# A minibinder against a Bacillaceae DUF1934 protein

The site on this DUF1934 domain-containing protein from Bacillaceae posed a mixed chemical problem. Its strands and loops exposed aliphatic and aromatic side chains beside an acidic edge and scattered arginines, so a binder had to cover greasy surface without stranding nearby charges away from water.

Target sequence: MQQNSEKVNITLKTVIYDMDSDEQETQEQSVAGEWIKKGDIDVLKYEEVIEEAGTIQNMITIRPERVSIRRTGAIQMNQQFQSGQKTENIYQHMHGNIHMETYSESITFTENTMPRMLEINYTMKLNGQLERKHQLKLQFSRRK

Starting minibinder, 80 residues: QKKKLSEAEKQAAMDLLLSMIQEFKKKVKGLGLSRKQKKSQFMSMLKEQFKDEENKAKLEYMIQMFKILFNYFFPFFSKR

Modelled complex:
Amino acid sequence: MQQNSEKVNITLKTVIYDMDSDEQETQEQSVAGEWIKKGDIDVLKYEEVIEEAGTIQNMITIRPERVSIRRTGAIQMNQQFQSGQKTENIYQHMHGNIHMETYSESITFTENTMPRMLEINYTMKLNGQLERKHQLKLQFSRRK
Amino acid sequence: QKKKLSEAEKQAAMDLLLSMIQEFKKKVKGLGLSRKQKKSQFMSMLKEQFKDEENKAKLEYMIQMFKILFNYFFPFFSKR
Repeated sequence: MQQNSEKVNITLKTVIYDMDSDEQETQEQSVAGEWIKKGDIDVLKYEEVIEEAGTIQNMITIRPERVSIRRTGAIQMNQQFQSGQKTENIYQHMHGNIHMETYSESITFTENTMPRMLEINYTMKLNGQLERKHQLKLQFSRRK
Repeated sequence: QKKKLSEAEKQAAMDLLLSMIQEFKKKVKGLGLSRKQKKSQFMSMLKEQFKDEENKAKLEYMIQMFKILFNYFFPFFSKR
């Protein structure tokens, strides 16, 4: 079967609960992107333009047992999510490194219909500090 | 002469920066500041606290690390 990317609309809602301040933060955005389905793997690509930081390329890879979010451009990171597990990565920068710990409480990917929905509930720490709970909801559907 | 940070100095500066971010978040809780206002106020505070010439390399490191942290780890703040 020939593999081609399809145009999609991506809606991303993030709820962040700050353990230190008891504050909840919510972000929602919609962006045009590309979707590639290959066997049991879904790949989403989209761009973000961040004020004064420039363009960030996003690649989200959804596998049966794990999800990764890779961001490149003005920043570089590769965050891994595995349900019920702690994952670690090092965020490298010219001036230094940030150690990231991610504990994924749950990962759900609904793929039977459109829109497809990815939900990840996780906690994150930076260098063992700044612990926050994240609820990420991502939906995508074909563009016409 | 320009002073270079050792790895131990970078680690200490990073730990301090993260602690300062935690305190700043508590300090501005509920004030209704925009994301841009929070970035500007924290940056100003950082530059003021480390304005002495001997802190130049430390300040530069902390500014660069804050930009990374802010653009990735500080999503939009909403009012309560």

All structures and effects on binding described here were computed, not measured in a laboratory. A script chose the changes, and each mutant was built on the running best, which was replaced only when a mutant ranked above it.

## The acidic edge and the aromatic patch

The first mutant changed Lys25 to Arg, Lys29 to Ile and Ile68 to Asn. Lys25 had formed a salt bridge with target Asp18, Lys29 had touched target Ser21, and Ile68 in helix 3 had rested on target Tyr91 and His93. Grafting these changes onto the running best left its predicted grip about the same. Arg25 kept the bridge, Ile29 still met target Ser21, and Asn68 hydrogen-bonded to target His93, perhaps offsetting lost nonpolar contact.

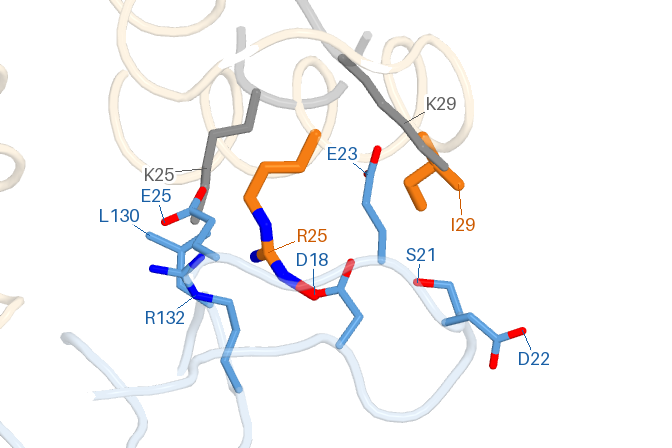
Lys25 to Arg and Lys29 to Ile, with old side chains gray, new ones orange and target residues, including Asp18, Ser21 and Arg132, blue. In every panel, a dashed line is a polar contact in that particular model; some don't hold up in repeat predictions, and the text doesn't count them.

Lys29 to Ser came with Lys39 to Met, Phe74 to His and Phe76 to Leu. Lys29 had met target Ser21, Lys39 had lacked a steady partner, and the loop phenylalanines had grazed target Arg132 and Gln27, respectively. This variant's predicted binding was on par with that of the running best. Ser29 hydrogen-bonded to the backbone of target Ser21, and His74 to target Gln27 while touching Ile16. Such bonds may merely have replaced bonds to water.

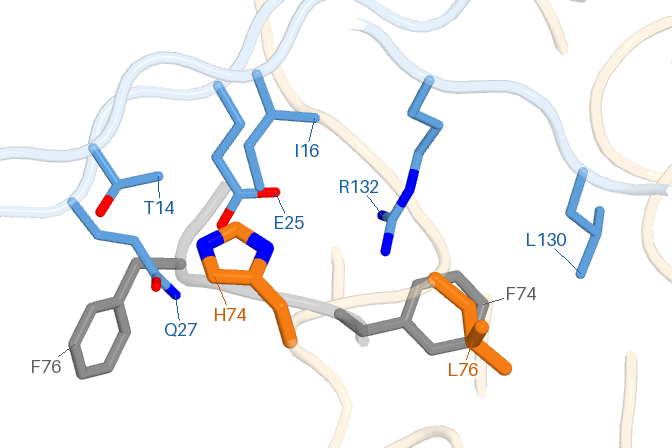
Phe74 to His and Phe76 to Leu, with target Ile16, Gln27 and Arg132.

Another mutant changed Gln22 to Asn, Ile68 to Leu and Arg80 to Lys. Gln22 had hydrogen-bonded to target Asp20 and touched Leu130, Ile68 had covered target Tyr91 and His93, and Arg80 had been free. The prediction: binding held steady. Asn22 kept only target Leu130, and Leu68 lay against target Ile75 and His93, suggesting that the lost hydrogen bond was dispensable here.

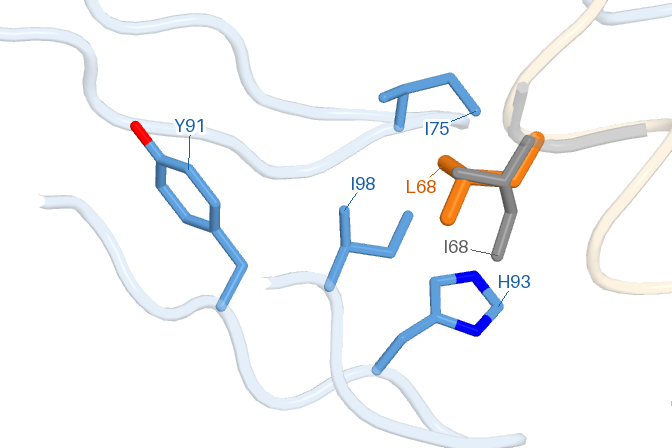
Ile68 to Leu, with target Ile75, Tyr91 and His93.

Tyr61 to Trp, Phe74 to Tyr and Arg80 to Tyr followed. Tyr61 had brushed target His95 and Gly96, Phe74 had grazed target Arg132, and Arg80 had made no lasting contact. The model suggested that these changes likely left complex formation unaffected. Trp61 hydrogen-bonded to the backbone of target His95, Tyr74 met target Arg132 and Tyr80 met target Gln27, contacts possibly too peripheral to matter.

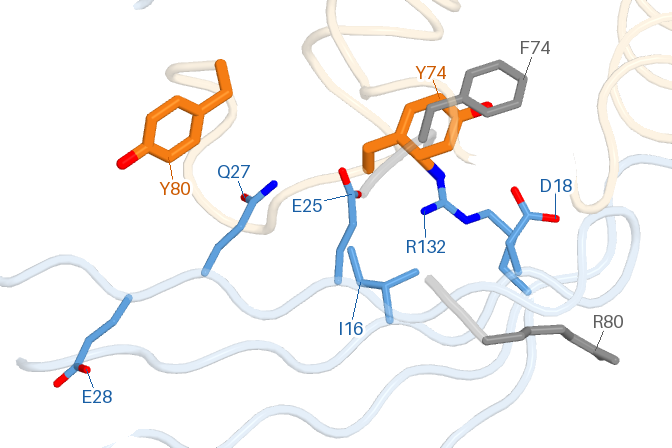
Arg80 to Tyr and Phe74 to Tyr near target Gln27 and Arg132, with the old binder overlaid on the new pose.

## Helix 1 and its surroundings

Ile21 to Val was paired with Gly30 to Tyr. Ile21 had leaned on target Leu130, and Gly30 had skimmed target Glu23. Adding both to the running best left its modelled grip essentially unchanged. Neither new residue held a contact, but the pose shifted and binder Leu18 reached target Leu126, which may have compensated.

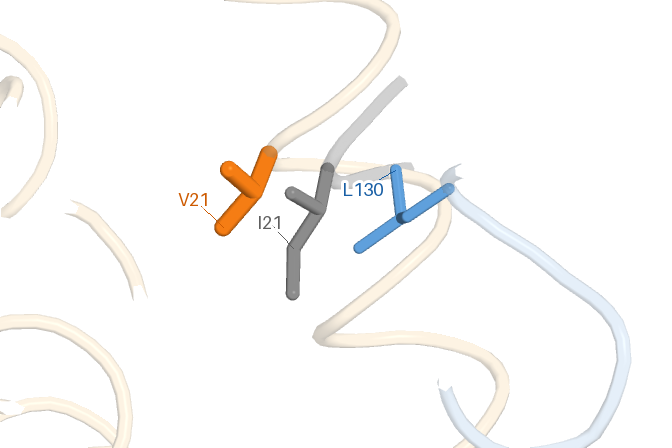
Ile21 to Val, with target Leu130.

Leu18 to Met, Gln22 to Arg and Lys25 to Leu altered one face of helix 1. Leu18 had nestled against target Asn127, Gln129 and Leu130, while Gln22 and Lys25 had paired with target Asp20 and Asp18. This variant's computed binding roughly matched that of the running best. Met18 added target Leu126, Arg22 bridged to target Asp20, and Leu25 gave up the bridge to target Asp18, so gains and losses plausibly cancelled.

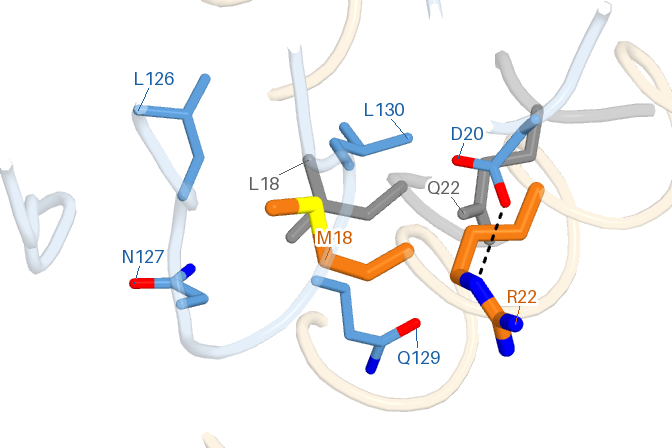
Leu18 to Met and Gln22 to Arg, with target Asp20, Leu126 and Leu130.

Lys39 to Asp in helix 2 and Arg80 to Lys at the terminus replaced residues without steady target partners. The computed result: binding stayed level with the running best. The replacements also stayed out of contact, probably explaining why a charge reversal was tolerated.

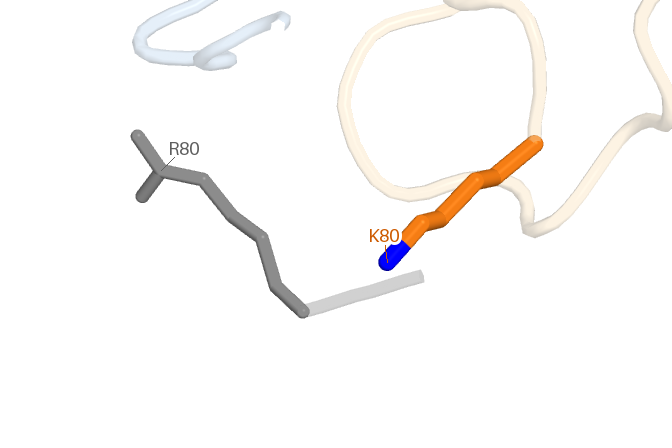
Arg80 to Lys, with the old binder overlaid on the new pose and no target residue near enough to draw.

Met14 to Asn accompanied Lys25 to Arg. Met14 had rested on target Ile98, and Lys25 had bridged to target Asp18 near Arg132. By prediction, the pair likely made little difference to complex formation. Asn14 kept its contact and hydrogen-bonded to the backbone of target Asn97, while Arg25 also bridged to target Glu25. Packing lost elsewhere, on target Gln129 and Leu130, may have offset this.

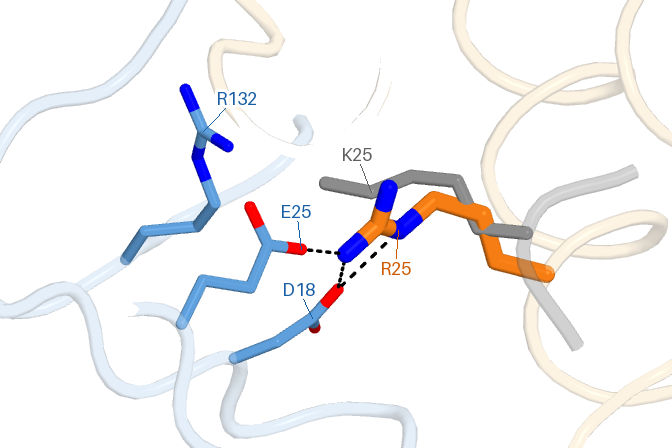
Lys25 to Arg, with target Asp18, Glu25 and Arg132.

## Binder positions 18 and 73 and the surrounding surface

The next mutant changed Gln11 to Asn, Ile68 to Val and Phe73 to Gln. Gln11 had been free, and Ile68 had touched target Tyr91 and His93. Phe73 had covered target Tyr91, Ile98, Met100 and Leu126, its backbone hydrogen-bonding to target Arg132. Grafting these on improved the predicted grip, and this mutant became the running best. Asn11 stayed free, Val68 kept its partners, and Gln73 hydrogen-bonded to and lay against target Arg132. Binder Lys29 also bridged to target Asp22. The polar contacts may have helped, though they did not readily explain a gain despite so much lost packing.

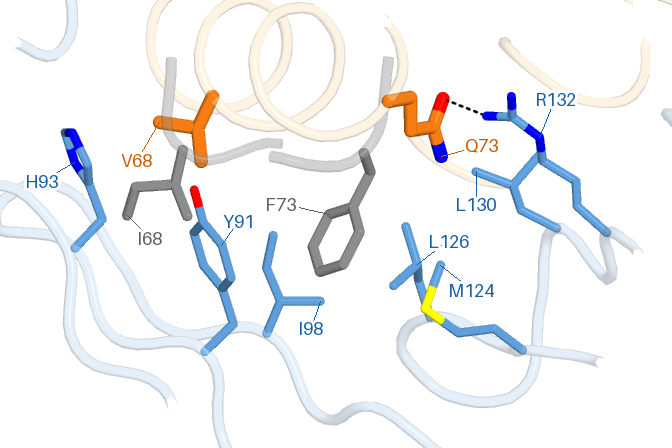
Phe73 to Gln and Ile68 to Val, with target Tyr91, His93 and Arg132.

Asp15 to Leu, Leu18 to Tyr and Phe77 to Lys came together. The Asp15 backbone had hydrogen-bonded to target Gln129, Leu18 had sat against target Asn127 and Leu130, and Phe77 had grazed target Gln27 and Gln29. This variant's predicted binding was weaker than that of the running best. No reliable pose emerged, so crowding of the target loop by tyrosine remained a guess.

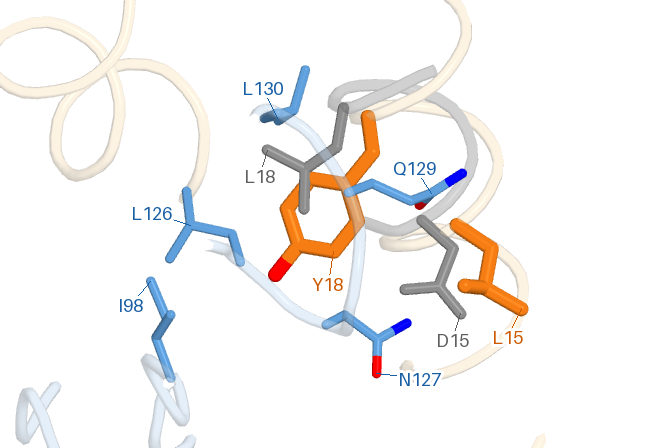
Leu18 to Tyr and Asp15 to Leu, with target Asn127, Gln129 and Leu130.

Leu18 to Tyr then appeared with Gln73 to Tyr and Phe76 to His. Leu18 had touched target Asn127 and Leu130, Gln73 had hydrogen-bonded to target Arg132, and Phe76 had brushed target Gln29 and Glu51. The prediction: binding deteriorated sharply. Again the binder could not be placed with confidence. Tyr18, common to both mutants, was the natural suspect, although it was never tested alone.

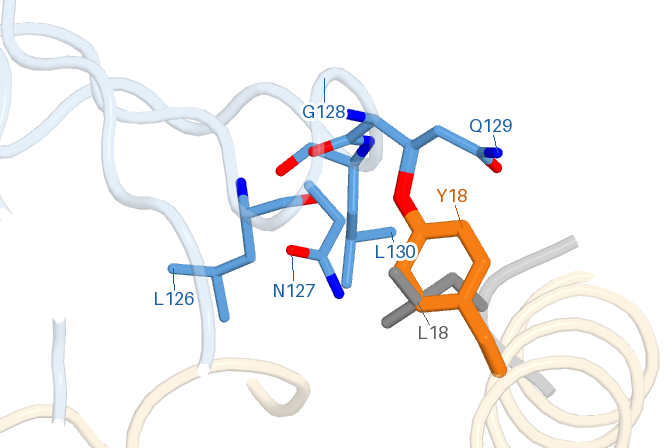
Leu18 to Tyr, with target Leu126 through Leu130.

Gln64 to Lys, Tyr72 to Glu and Phe74 to Gly followed. Gln64 had touched target His95, Tyr72 had covered target Tyr91, Met100 and Met124, and Phe74 had met target Glu25. In the model, the set likely left complex formation unaffected. Lys64 kept its partner, while Glu72 and Gly74 made only glancing contacts. The pose shifted and binder Phe77 settled on target Tyr91, Met100 and Leu126, apparently standing in for the lost tyrosine.

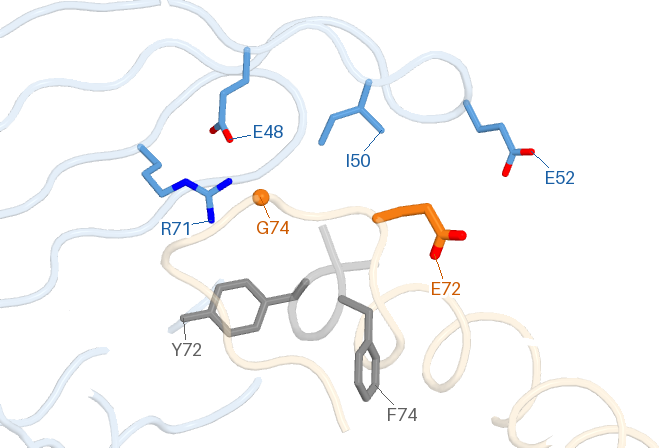
Tyr72 to Glu and Phe74 to Gly near target Glu48, Ile50 and Arg71, with the old binder overlaid on the new pose.

Another mutant combined Met14 to Leu, Asp15 to Asn, Gln64 to Lys and Phe76 to Ile. The first three old residues had contacted target Ile98, Gln129 and His95, respectively, and Phe76 had skimmed target Gln29 and Glu51. Adding these changes tightened the predicted grip, and all were carried forward. In a shifted pose, Asn15 kept its backbone bond and added a hydrogen bond to target Asn127, Lys64 stayed on target His95, and Leu14 and Ile76 touched only lightly. Binder Gln73 hydrogen-bonded to target Arg71 and joined binder Phe74 on target Tyr91, so the gain may have come from the overall reseating.

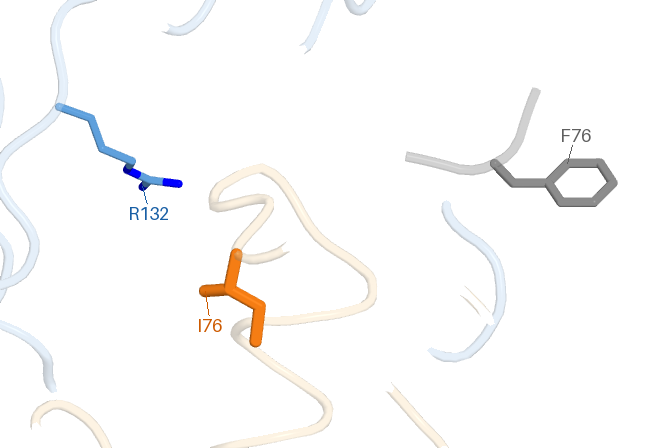
Phe76 to Ile near target Arg132, with the old binder overlaid on the new pose.

Leu18 to Lys was paired with Ser19 to Gln. Leu18 had fitted against target Asn127, Gln129 and Leu130, and the Ser19 backbone had hydrogen-bonded to target Gln129. This variant's modelled binding was far weaker than that of the running best. There was no trustworthy pose to inspect, but burying a charge where leucine had fitted would plausibly have been costly.

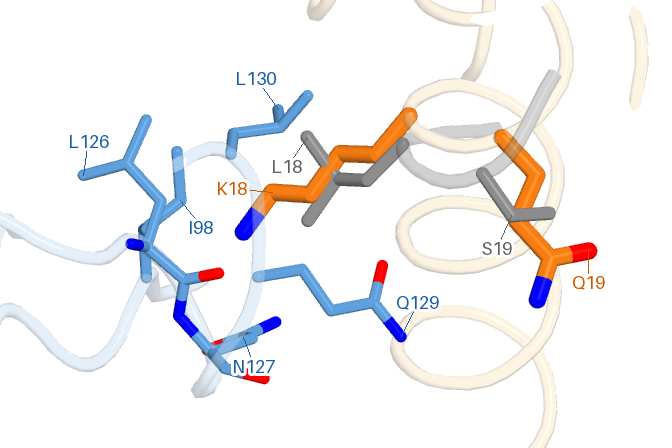
Leu18 to Lys and Ser19 to Gln, with target Asn127, Gln129 and Leu130.

Leu14 to Ser, Lys38 to Tyr and Gln73 to Met came next. Leu14 had grazed target Asn97, Ile98 and Asn127, Lys38 had bridged to target Glu23, and Gln73 had engaged target Arg71 and Tyr91. The computed result: binding deteriorated. The pose moved, Tyr38 found no partner, and Ser14 and Met73 only brushed target Asn127 and Met124, respectively. Losing the salt bridge and the Gln73 hydrogen bond could both have contributed.

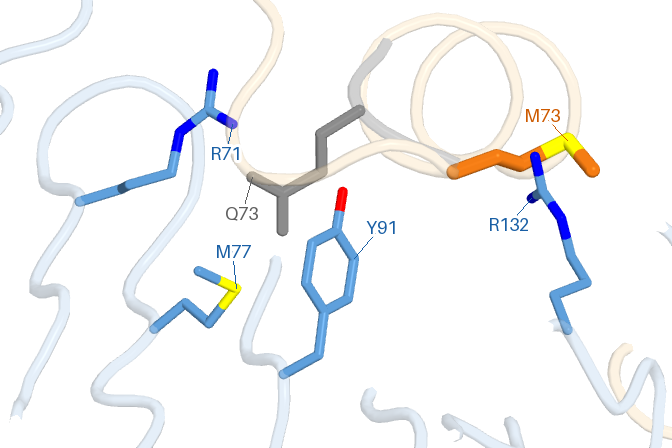
Gln73 to Met, with target Arg71, Met77 and Tyr91.

Leu14 to Ala joined Lys25 to Glu, Val68 to Gly and Gln73 to Asn. Leu14 had lain loosely near target Ile98, Lys25 had bridged to target Asp18, Val68 had touched target His93, and Gln73 had engaged target Arg71 and Tyr91. By prediction, the set likely disfavored complex formation, and strongly. In a shifted pose, Glu25 bridged to target Arg132, Asn73 hydrogen-bonded to target Gln27, and Ala14 and Gly68 hardly reached the target. Binder Gln22 lost target Asp20. Since Leu25 had been tolerated, an acid beside the acidic edge or a glycine within helix 3 seemed likelier causes than the missing lysine alone.

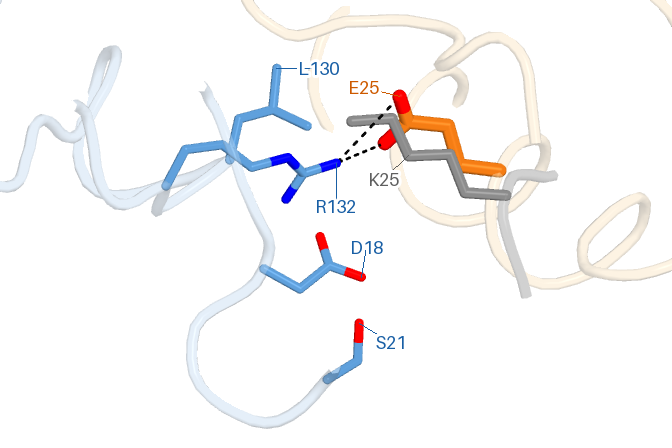
Lys25 to Glu, with target Asp18 and Arg132.

## The C-terminal loop and the periphery

Phe74 to Pro came with Lys79 to Asn. Phe74 had by then covered target Tyr91, Met100, Met124 and Leu126, and Lys79 had touched target Glu25. Grafting the pair on improved the computed grip, giving a new running best. Pro74 lay against target Ile16 and His134, its backbone hydrogen-bonding to target Arg132, while Asn79 only grazed target Glu25. Proline restricts the backbone and may have preorganized the loop in a way that His, Tyr and Gly had not.

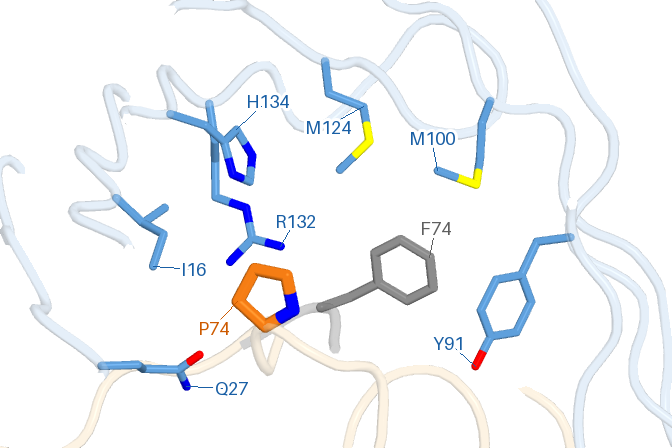
Phe74 to Pro, with target Ile16, Tyr91, Arg132 and His134.

Met45 to Lys in helix 2, Lys56 to Glu in helix 3 and terminal Arg80 to Asn all replaced residues without steady target contacts. This variant's predicted binding was stronger than that of the running best, which it replaced. Lys45 and Glu56 stayed free, Asn80 brushed target Glu23, and binder Arg35 gained a salt bridge to target Glu25. The changed residues' own contacts did not explain the gain, which may have been indirect.

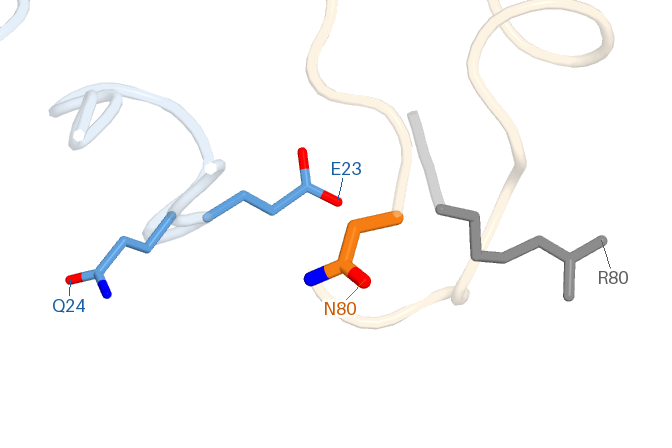
Arg80 to Asn, with target Glu23 and Gln24.

Gln1 to His, Asn55 to Asp and Ser78 to Pro all fell in loops, and only Ser78 had touched the target, at Glu23. The prediction: binding deteriorated versus the running best. His1 and Asp55 stayed free, and Pro78 lay against target Asp18 and Glu23. The contacts offered no clear reason for the loss.

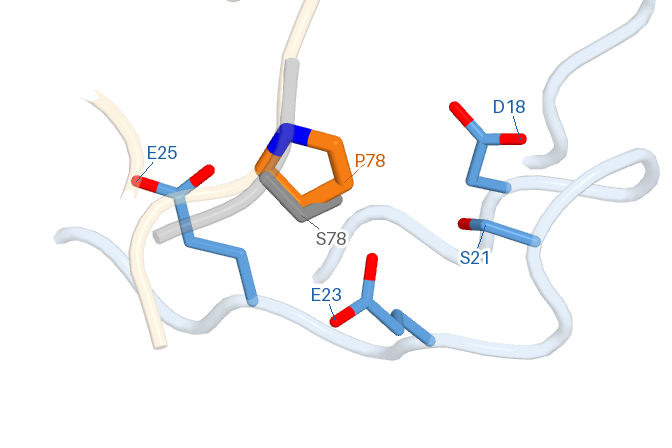
Ser78 to Pro, with target Asp18 and Glu23.

## The interface as a whole

The overall best was the mutant that added Met45 to Lys, Lys56 to Glu and Arg80 to Asn, having inherited Asn11, Leu14, Asn15, Lys64, Val68, Gln73, Pro74, Ile76 and Asn79. Its predicted binding was far better than that of the starting design, and its interface was modelled with confidence.

Final sequence: QKKKLSEAEKNAALNLLLSMIQEFKKKVKGLGLSRKQKKSQFMSKLKEQFKDEENEAKLEYMIKMFKVLFNYQPPIFSNN

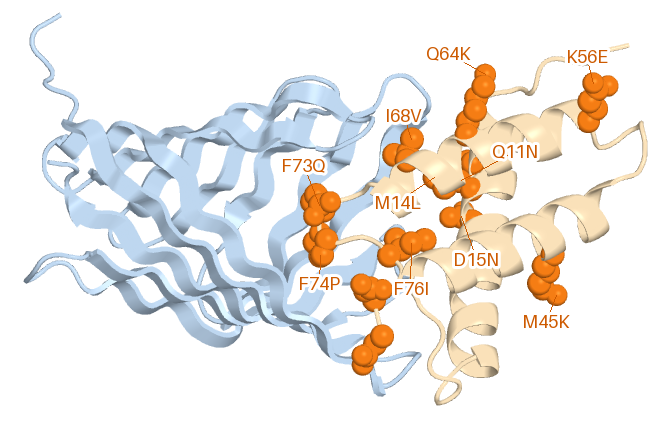
The final complex, with the target pale blue, the binder pale orange and side chains that differ from the start as orange spheres.

Because changes always came in groups, preferences at single positions remained inferences. In helix 1, the predictions favored a nonpolar, nonaromatic Leu or Met at binder position 18 against target Asn127, Gln129 and Leu130, flanked by hydrogen bonds from Asn15 and the Ser19 backbone. They favored basic residues along the acidic edge, where binder Lys25, Lys29, Arg35 and Lys38 paired with target Asp18, Asp22, Glu25 and Glu23, respectively.

Across the target patch of Tyr91, His93, His95 and Ile98, the favored design supplied nonpolar cover from binder Met65, Val68, Leu69 and Tyr72. In the following loop, the predictions favored Gln73 and Pro74, whose backbones hydrogen-bonded to target Arg71 and Arg132. They disfavored combinations carrying Tyr or Lys at binder position 18, Glu at 25, Gly at 68, Pro at 78, or Tyr, Met or Asn in place of Gln73.